Reading a nanobody interface on a DUF4198 domain protein, one mutant at a time

The target is a DUF4198 domain-containing protein from Sphingomonadales, and the binder is a nanobody, a single antibody domain that reaches its target mainly through three loops, CDR1, CDR2 and CDR3. Both chains are numbered sequentially from their first residue.

Target sequence: MWRNIAITALIGLSGMQPVSAHAAETYRVQGGLLAQFHIFFDPQKYRDWREGKGGFDEATAVPAKLADVPFLVMVAVGDCKAGANGNCNVTADYTVFDPSGKKVVDNPGRKIWTKAAQREGIVAFSEDPVPAMLQSSDPPGSYRLHVVLHDNNADTTLEMERVLVLEARP
Starting binder sequence: EVQLQASGGGLVQPGGSLRLSCAASGIDIEDVLMSWYRQAPGKQREVVATILMLDVTFYQDSVEGRFTISRDMAKNTVYLQMNSLKPEDTAVYFCNALDGPVDGESYWGQGTQVTVSS

Here is the predicted structure of the unmutated complex.
């Protein structure tokens, strides 16, 4: 079943520089797990990015004309702990808070990576990337997308949060 | 010139099935967001289904479980398989391509009528 999901707003990305209140975190290491958290609206930019041809779609705002347009939430992970069978077991819990601070999405237990552990420094893209949409009927303002990744073989967690601003209709 | 040719509509009884096709030219369907919309008499046009990167799909709640969007890259064609049709599904169905959602343009095919008689 589809639900509306708000994504963290990002104004600029620099791994070692302070970010503004509107910047989203696209990279984090915590508890031995490496994670990347991407938002894609444009299939051509996604394809170009995957192929190393440039193209990067880290939206921090949703203009009114892109309300009711679905987008892709993509999590990638590296350095997950292999179980006895050589496979990782990484899952994610997604929650979204609207501009008033109300939880409007609670989407637990999404599969991220349950296949063979990657070589050090190599990330695996989620087996279950999440479609999301902000509707034109949703209140304009800042939506907080919170993700908790569970490395279930290591019994550790990694948390990330991004803000995505839905712009008001003119 | 971008062209989207929708076909496959018709008259069916409740519980029946139809398969819509949208053949695209002038654009590569892998590089755009492809959607099916519908418009019932007296109502606003609404999104029914969208196919995203990695063939991830999005459905309107009222059709989820009954409709399936898919695509064939070799034929540059998007499909909507509509099963368990209800009178409420009666509408003109349109395919849509959104090229560059941030900065780009939306292209519409001509509609195809789907009528589910009660």
């Amino acid at each position: 079943m589809w639900r509306n999901i708000a994504i963290t707003a990002l104004i600029g990305l620099s791994g070692m520089q302070p970010v503004s209140a509107h910047a989203a975190e696209t990279y984090r290491v915590q508890g031995g797990l490496l994670a990347q958290f991407h938002i894609f609206f444009d299939p051509q930019k996604y394809r170009d990015w995957r192929e190393g041809k440039g193209g990067f779609d880290e939206a921090t705002a949703v203009p009114a004309k892109l309300a009711d347009v679905p987008f892709l939430v993509m999590v990638a992970v590296g350095d997950c702990k292999a179980g006895a069978n050589g496979n990782c077991n990484v899952t994610a819990d997604y929650t979204v808070f609207d501009p008033s601070g109300k939880k409007v999405v609670d989407n637990p237990g999404r599969k991220i990576w349950t296949k063979a552990a990657q070589r050090e420094g190599i990330v695996a893209f989620s087996e279950d990337p999440v479609p999301a949409m902000l509707q034109s009927s949703d209140p304009p303002g800042s939506y907080r997308l919170h993700v908790v990744l569970h490395d279930n073989n290591a019994d550790t967690t990694l948390e990330m949060e991004r803000v995505l601003v839905l712009e008001a209709r003119p | 010139e971008v062209q989207l040719q929708a076909s496959g509509g018709g008259l069916v009884q409740p519980g029946g099935s139809l398969r819509l096709s949208c053949a695209a030219s002038g654009i590569d369907i892998e590089d755009v967001l492809m959607s099916w919309y519908r418009q019932a008499p007296g109502k606003q046009r609404e999104v029914v289904a969208t196919i995203l990167m990695l063939d991830v799909t999005f459905y309107q709640d009222s059709v989820e479980g009954r409709f399936t969007i898919s695509r064939d890259m070799a034929k540059n064609t998007v499909y909507l398989q509509m099963n368990s049709l209800k009178p409420e599904d009666t509408a003109v169905y349109f395919c849509n391509a959104l090229d560059g959602p941030v900065d780009g343009e939306s292209y519409w095919g001509q509609g195809t009528q789907v009528t589910v008689s009660s």

Everything here, the structures as well as the binding outcomes, is computed; none of it has been measured.

The modelled site on the target is a mostly greasy surface with charge at its edges. F40, P43, Y46, P70, L72, P131 and M133 supply the hydrophobic part, while R47, R50, K65 and D42 supply charge. In the starting design, CDR1 places E30 and D31 in salt bridges with target R47. CDR2 lays T50, L52, M53, L54, V56 and F58 over the greasy surface, with M53 touching F40, P43, Y46 and L72. CDR3 adds L98 against V69, P101 against F41, D42 and L66, and a backbone hydrogen bond from V102 to K65. Each mutant below is compared with the incumbent, the best design so far, which at first is this starting design.

Verdict on L54I/P101G, one substitution in CDR2 and one in CDR3? Beneficial, by prediction, and the mutant becomes the incumbent with both changes. Binder residue 54 rests on target Y46 before and after, as leucine and as isoleucine. At 101, proline's contacts with F41, D42 and L66 shrink to faint ones with glycine. Elsewhere L52 gains F71 and L72 but loses P131, V102 gains P63, and L33 and L98 lose P43 and V69. Glycine may let CDR3 settle differently, being small and flexible, but the contacts don't explain the gain clearly, and the pair can't be split.

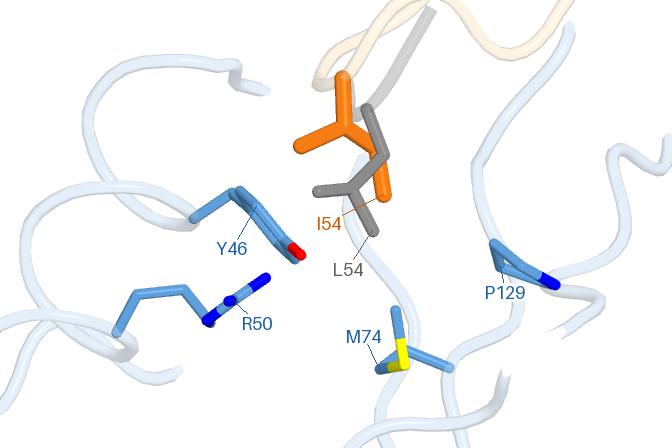
Close-up of L54I, with the old side chain in gray, the new one in orange and target residues Y46, R50, M74 and P129 in blue. Dashes in these pictures mark polar contacts in a single prediction; the text goes by what most predictions agree on, which may be fewer bonds.

Kindly let me know what you would expect Y59M, late in CDR2, to do to the strength of binding, if anything. Probably nothing: the predicted binding is about level, and the incumbent stays. Y59 only grazes target W2 and N4, near the start of the target chain, and M59 only grazes I5. L33 picks up a contact with P43. A position that touches so little probably has little to lose when an aromatic ring gives way to a flexible, greasy chain.

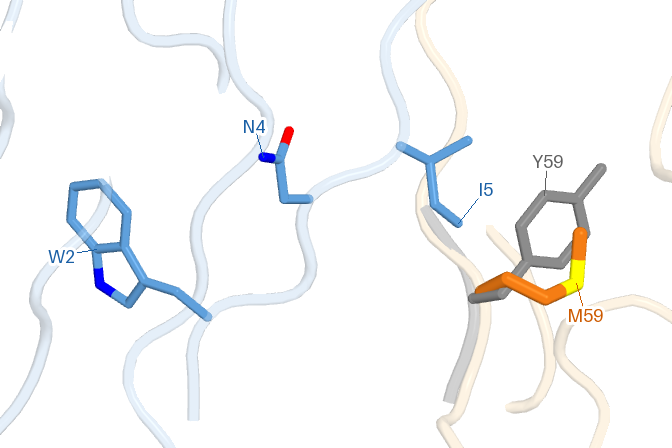
Close-up of Y59M, with target residues W2, N4 and I5.

Should I prioritize Y59Q/L98Q, which puts glutamine in both CDR2 and CDR3, when choosing which binders to make? No, deprioritize it; predicted binding falls, and the incumbent stays. Q59 has no lasting contact with the target. At 98, leucine sits against target L66, whereas glutamine sits against V69. V102 loses P63 and L66, and D99 comes near D42, a pairing of like charges. A polar side chain is probably a poorer partner for this greasy patch than leucine, though the two substitutions were not tested apart.

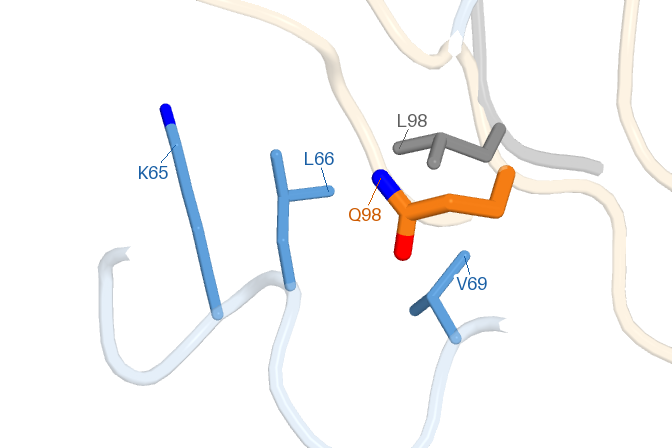
Close-up of L98Q, with target residues K65, L66 and V69.

Could E30K/M53I, a charge reversal in CDR1 plus a reshaped side chain in CDR2, boost the binder's affinity for the target? No, the prediction is that it weakens binding, and by a large margin; the incumbent stays. In the incumbent, E30 lies lightly by P43 and R47, while M53 reaches F40, D42, P43, Y46 and L72. For the mutant, the model can't place the binder reliably, so there are no new contacts to interpret. Lysine near R47 would set positive against positive, which may contribute, but the share of each substitution is unknown.

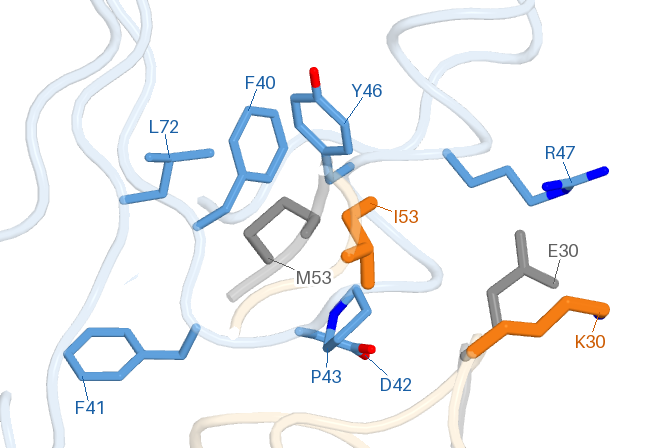
Close-up of M53I and E30K, with target residues F40, F41, D42, P43, Y46, R47 and L72.

Does T50F, at the start of CDR2, weaken binding? Yes, it does, and the predicted loss is large; the incumbent keeps its threonine. T50 sits against target P70. F50 keeps that contact and adds M133, so a simple tally of contacts would mislead here. Phenylalanine is much bulkier than threonine, and the likeliest reading is that the extra size fits poorly, though the contacts themselves don't show the cost.

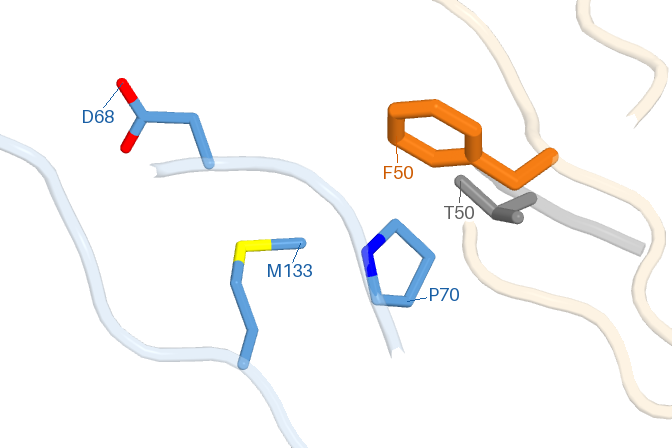
Close-up of T50F, with target residues D68, P70 and M133.

Verdict on L33F, in CDR1? Detrimental, and predicted to be severely so; the incumbent stays. L33 lies lightly near target F41, P43, V69 and P70. F33 presses more firmly on F41 and P43, and D31 gains contact with R47, but M53 loses F40. The larger ring may crowd its surroundings and disturb M53, a cost that closer contact at 33 doesn't repay.

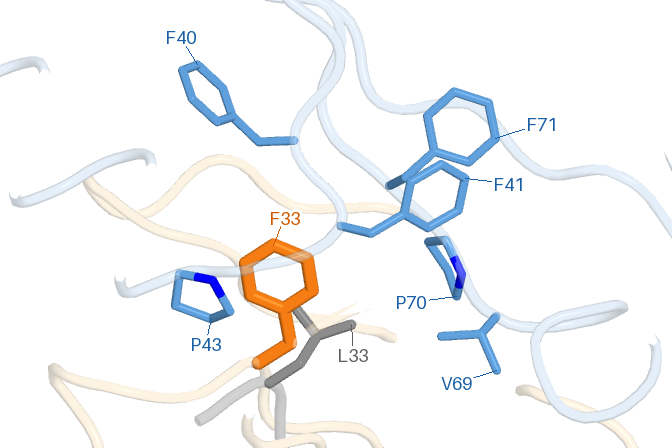
Close-up of L33F, with target residues F40, F41, P43, V69, P70 and F71.

Kindly let me know what you would expect V32F, right next door in CDR1, to do to the strength of binding, if anything. Probably nothing; the prediction is about level, and the incumbent stays. Valine and phenylalanine alike just brush target P43. Around them, L33 gains P43 and L98 gains V69, while V102 loses P63 and L66. With so slight a contact at 32, added size probably matters little.

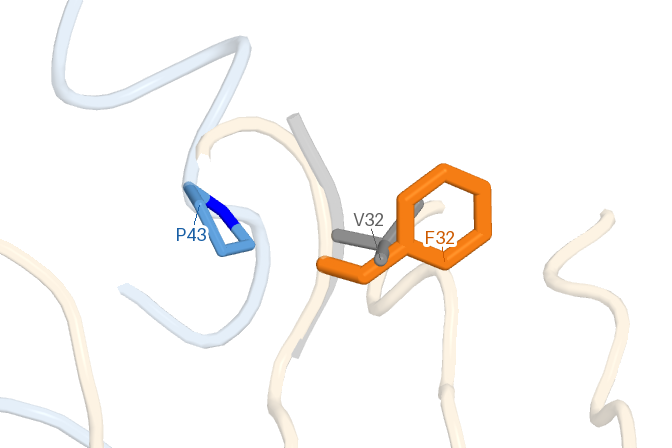
Close-up of V32F, with target residue P43.

Should I prioritize M53L, in the middle of CDR2, when choosing which binders to make? No, deprioritize it; predicted binding falls steeply, and methionine stays in the incumbent. L53 still touches target F40, P43, Y46 and L72, losing only D42. There are even new hydrogen bonds, from the backbone of E30 to R47 and from the side chain of Y37 to the backbone of D68. Leucine is as greasy as methionine but shorter and branched, so shape is a plausible cause; the contacts alone don't account for so large a drop.

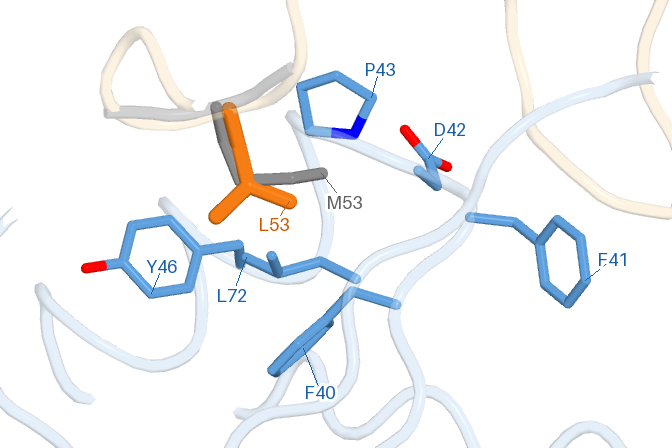
Close-up of M53L, with target residues F40, F41, D42, P43, Y46 and L72.

Could G100Y, in CDR3, boost the binder's affinity for the target? Yes, it is predicted to strengthen binding, and the mutant becomes the incumbent, now carrying Y100 along with I54 and G101. G100 has no side chain to offer and only skims target D42. Y100 covers F41, D42, P43 and L66. L98 gains V69, L52 trades L72 for P131, and the backbone of D103 forms a hydrogen bond to K65, while V102 loses P63 and L66. A large aromatic side chain probably fills space that glycine leaves empty.

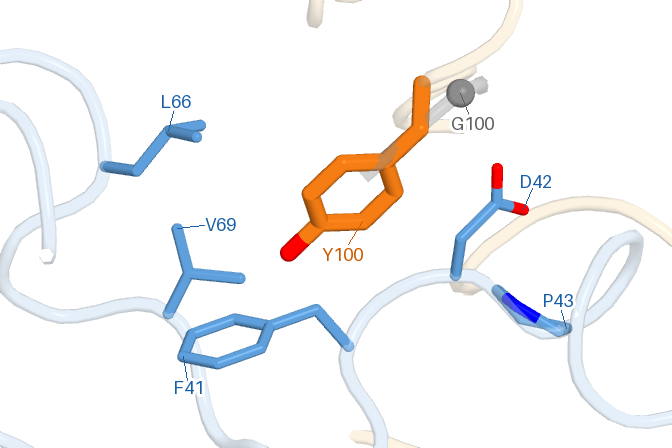
Close-up of G100Y, with target residues F41, D42, P43, L66 and V69.

Does I54R weaken binding? Yes, it does, by a wide predicted margin, and the incumbent keeps isoleucine. I54 rests on target Y46. R54 stays on Y46, adds P129, and forms hydrogen bonds to Y46 and to the backbone of S126. It also comes close to R50, while F58 loses P131. Two positive charges near each other repel, which probably outweighs the added contacts.

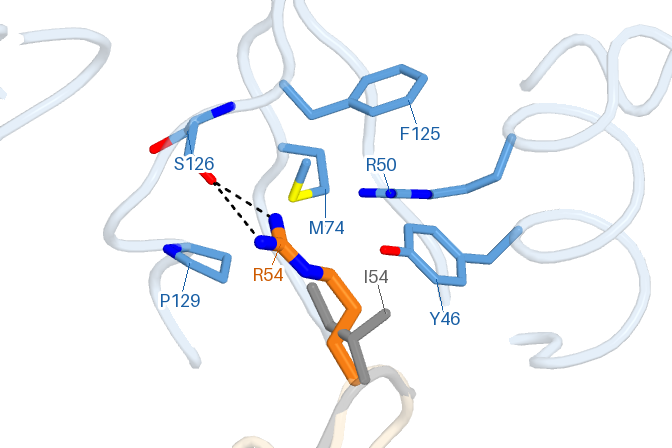
Close-up of I54R, with target residues Y46, R50, M74, F125, S126 and P129.

Verdict on M53F, which puts a ring in the middle of CDR2? Detrimental, with a large predicted loss; the incumbent stays. Both M53 and F53 touch target F40, P43, Y46 and L72, and the only listed loss is Y100's contact with P43. Phenylalanine is stiffer than methionine and may fit this spot less well, but the contact list by itself leaves the size of the drop unexplained.

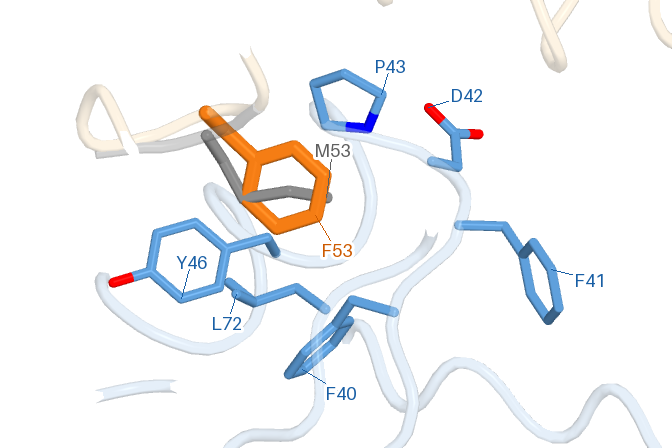
Close-up of M53F, with target residues F40, F41, D42, P43, Y46 and L72.

Kindly let me know what you would expect D31Y, in CDR1, to do to the strength of binding, if anything. Probably nothing; predicted binding holds about level, and the incumbent keeps aspartate. D31 forms a salt bridge with target R47. Y31 gives that up but lies against Q44 and R47 and forms a hydrogen bond to R47. Farther away, D61 gains a salt bridge with target R3. One kind of interaction with R47 seems to stand in for another.

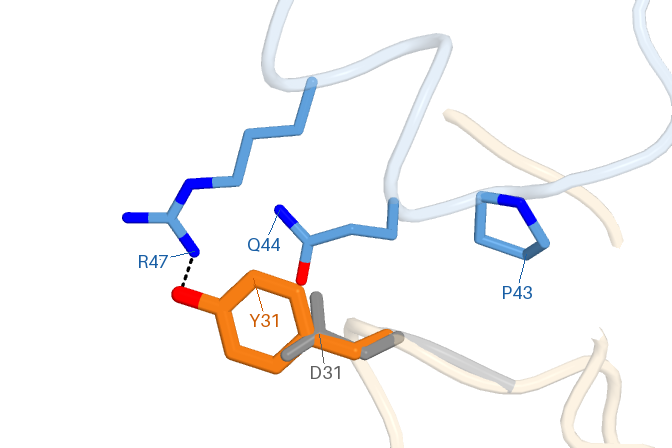
Close-up of D31Y, with target residues P43, Q44 and R47.

Should I prioritize T50G/Y100F, one substitution in CDR2 and one in CDR3, when choosing which binders to make? No, deprioritize it; predicted binding falls sharply, and the incumbent stays. G50 loses threonine's contact with target P70. F100 keeps all of tyrosine's neighbors, F41, D42, P43 and L66, though without the hydroxyl group. L52 gains L72. The lost contact at 50 is the visible change, but the pair leaves open how much either substitution costs.

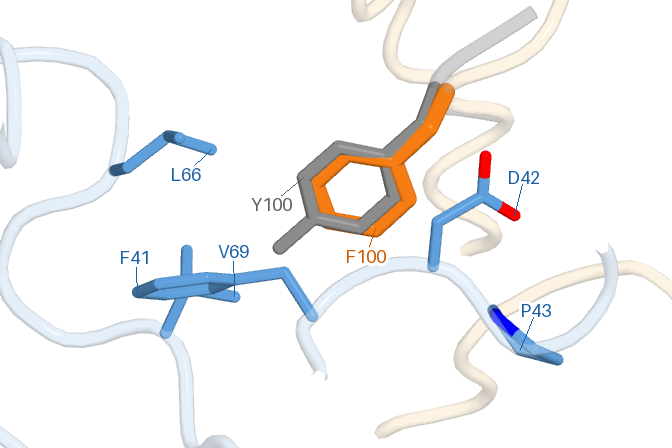
Close-up of Y100F, with target residues F41, D42, P43, L66 and V69.

Could T57L, toward the end of CDR2, boost the binder's affinity for the target? No, the predicted binding drops instead, and the incumbent stays. Residue 57 only skims target P131, as threonine and as leucine. The changes lie elsewhere: the backbone of E30 gains a hydrogen bond to R47 and V47 gains M133, but Y100 loses P43 and L66. The weaker hold of Y100 may be part of the reason, though how residue 57 would cause it isn't clear.

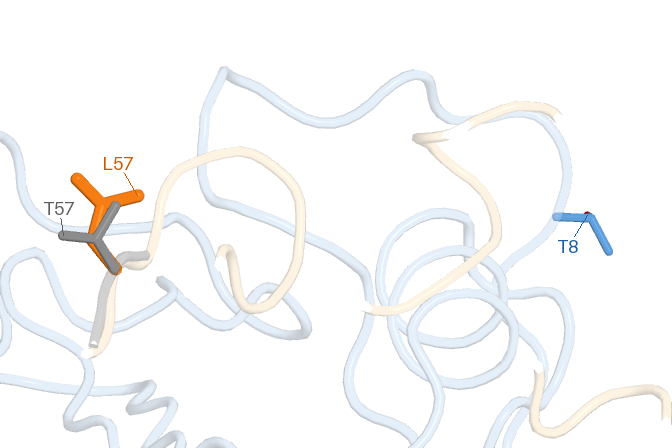
Close-up of T57L, with target residue T8.

Does D103L, in CDR3, weaken binding? Yes, it does, by prediction, and aspartate stays in the incumbent. D103 meets target K65 twice, through a salt bridge and a backbone hydrogen bond. L103 makes no stable contact with the target. L52 trades P131 for L72, and Y100 loses P43. Leucine carries no charge to pair with lysine, which probably explains much of the loss.

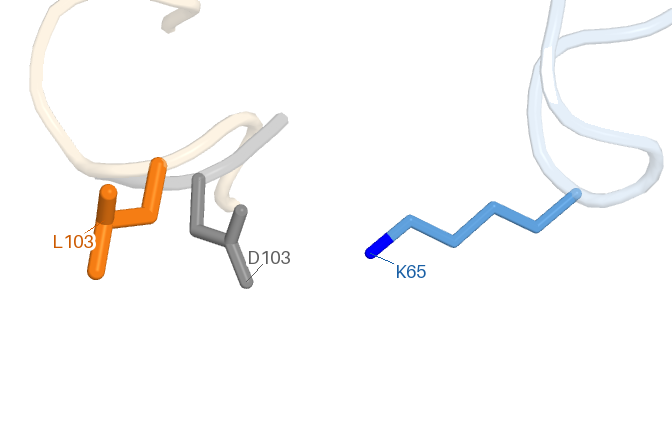
Close-up of D103L, with target residue K65.

Verdict on I54E, in CDR2? Beneficial, by prediction, and the mutant becomes the incumbent. I54 only rests on target Y46. E54 keeps that contact, adds a hydrogen bond to Y46 and forms a salt bridge with R50. A negative side chain beside a positive one is probably what helps.

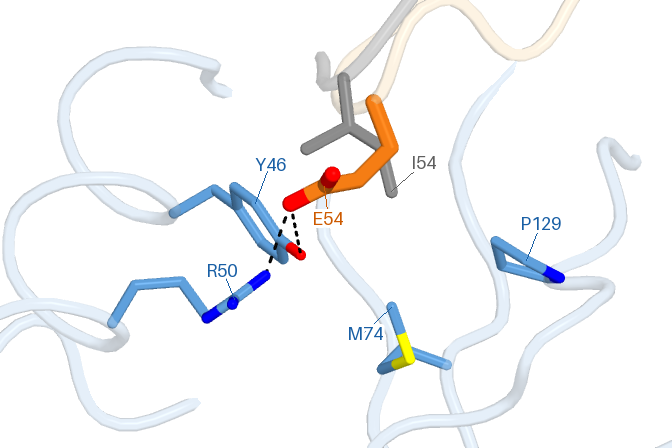
Close-up of I54E, with target residues Y46, R50, M74 and P129.

That mutant is the overall best. It differs from the starting design by L54E, G100Y and P101G, and its predicted binding is far better.

Final binder sequence: EVQLQASGGGLVQPGGSLRLSCAASGIDIEDVLMSWYRQAPGKQREVVATILMEDVTFYQDSVEGRFTISRDMAKNTVYLQMNSLKPEDTAVYFCNALDYGVDGESYWGQGTQVTVSS

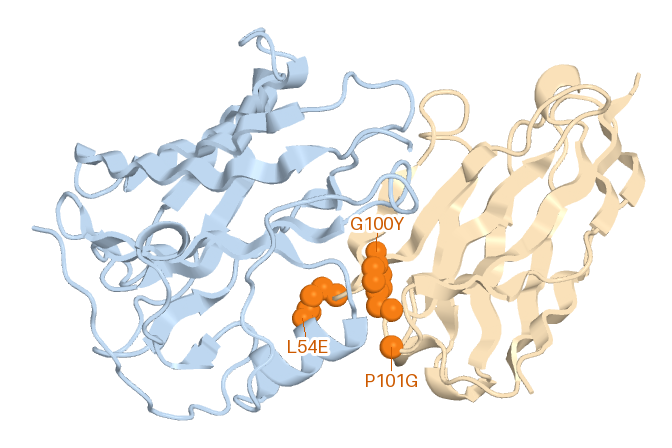
The whole final complex, with the target in pale blue, the binder in pale orange and the side chains that differ from the start shown as orange spheres.

What, then, does this target want from a binder? The predictions favor a greasy CDR2 center with charge placed to match the edges. Position 53 is the strictest: methionine is favored over leucine and phenylalanine, and isoleucine also fails, though only alongside E30K. At 54, glutamate suits R50 and Y46, isoleucine is serviceable, and arginine is best avoided. At 50, threonine is favored; phenylalanine looks too large, and glycine does badly in company with Y100F.

In CDR3, tyrosine at 100 is favored over glycine, while phenylalanine there has not been tested alone. Aspartate at 103 suits K65 better than leucine does. A greasy residue at 98 looks sensible, and glycine at 101 belongs to a winning pair, but neither point has been isolated. In CDR1, leucine at 33 is favored over phenylalanine, whereas 31 accepts aspartate or tyrosine opposite R47. Positions 32 and 59 tolerate the single substitutions tried, and 57 prefers threonine to leucine for reasons the contacts leave unclear.

The broader lesson is that more contact is not always better. The predictions favor side chains whose size and charge suit their neighbors, and they warn against positive charge near R50 and added bulk at 33 and 50.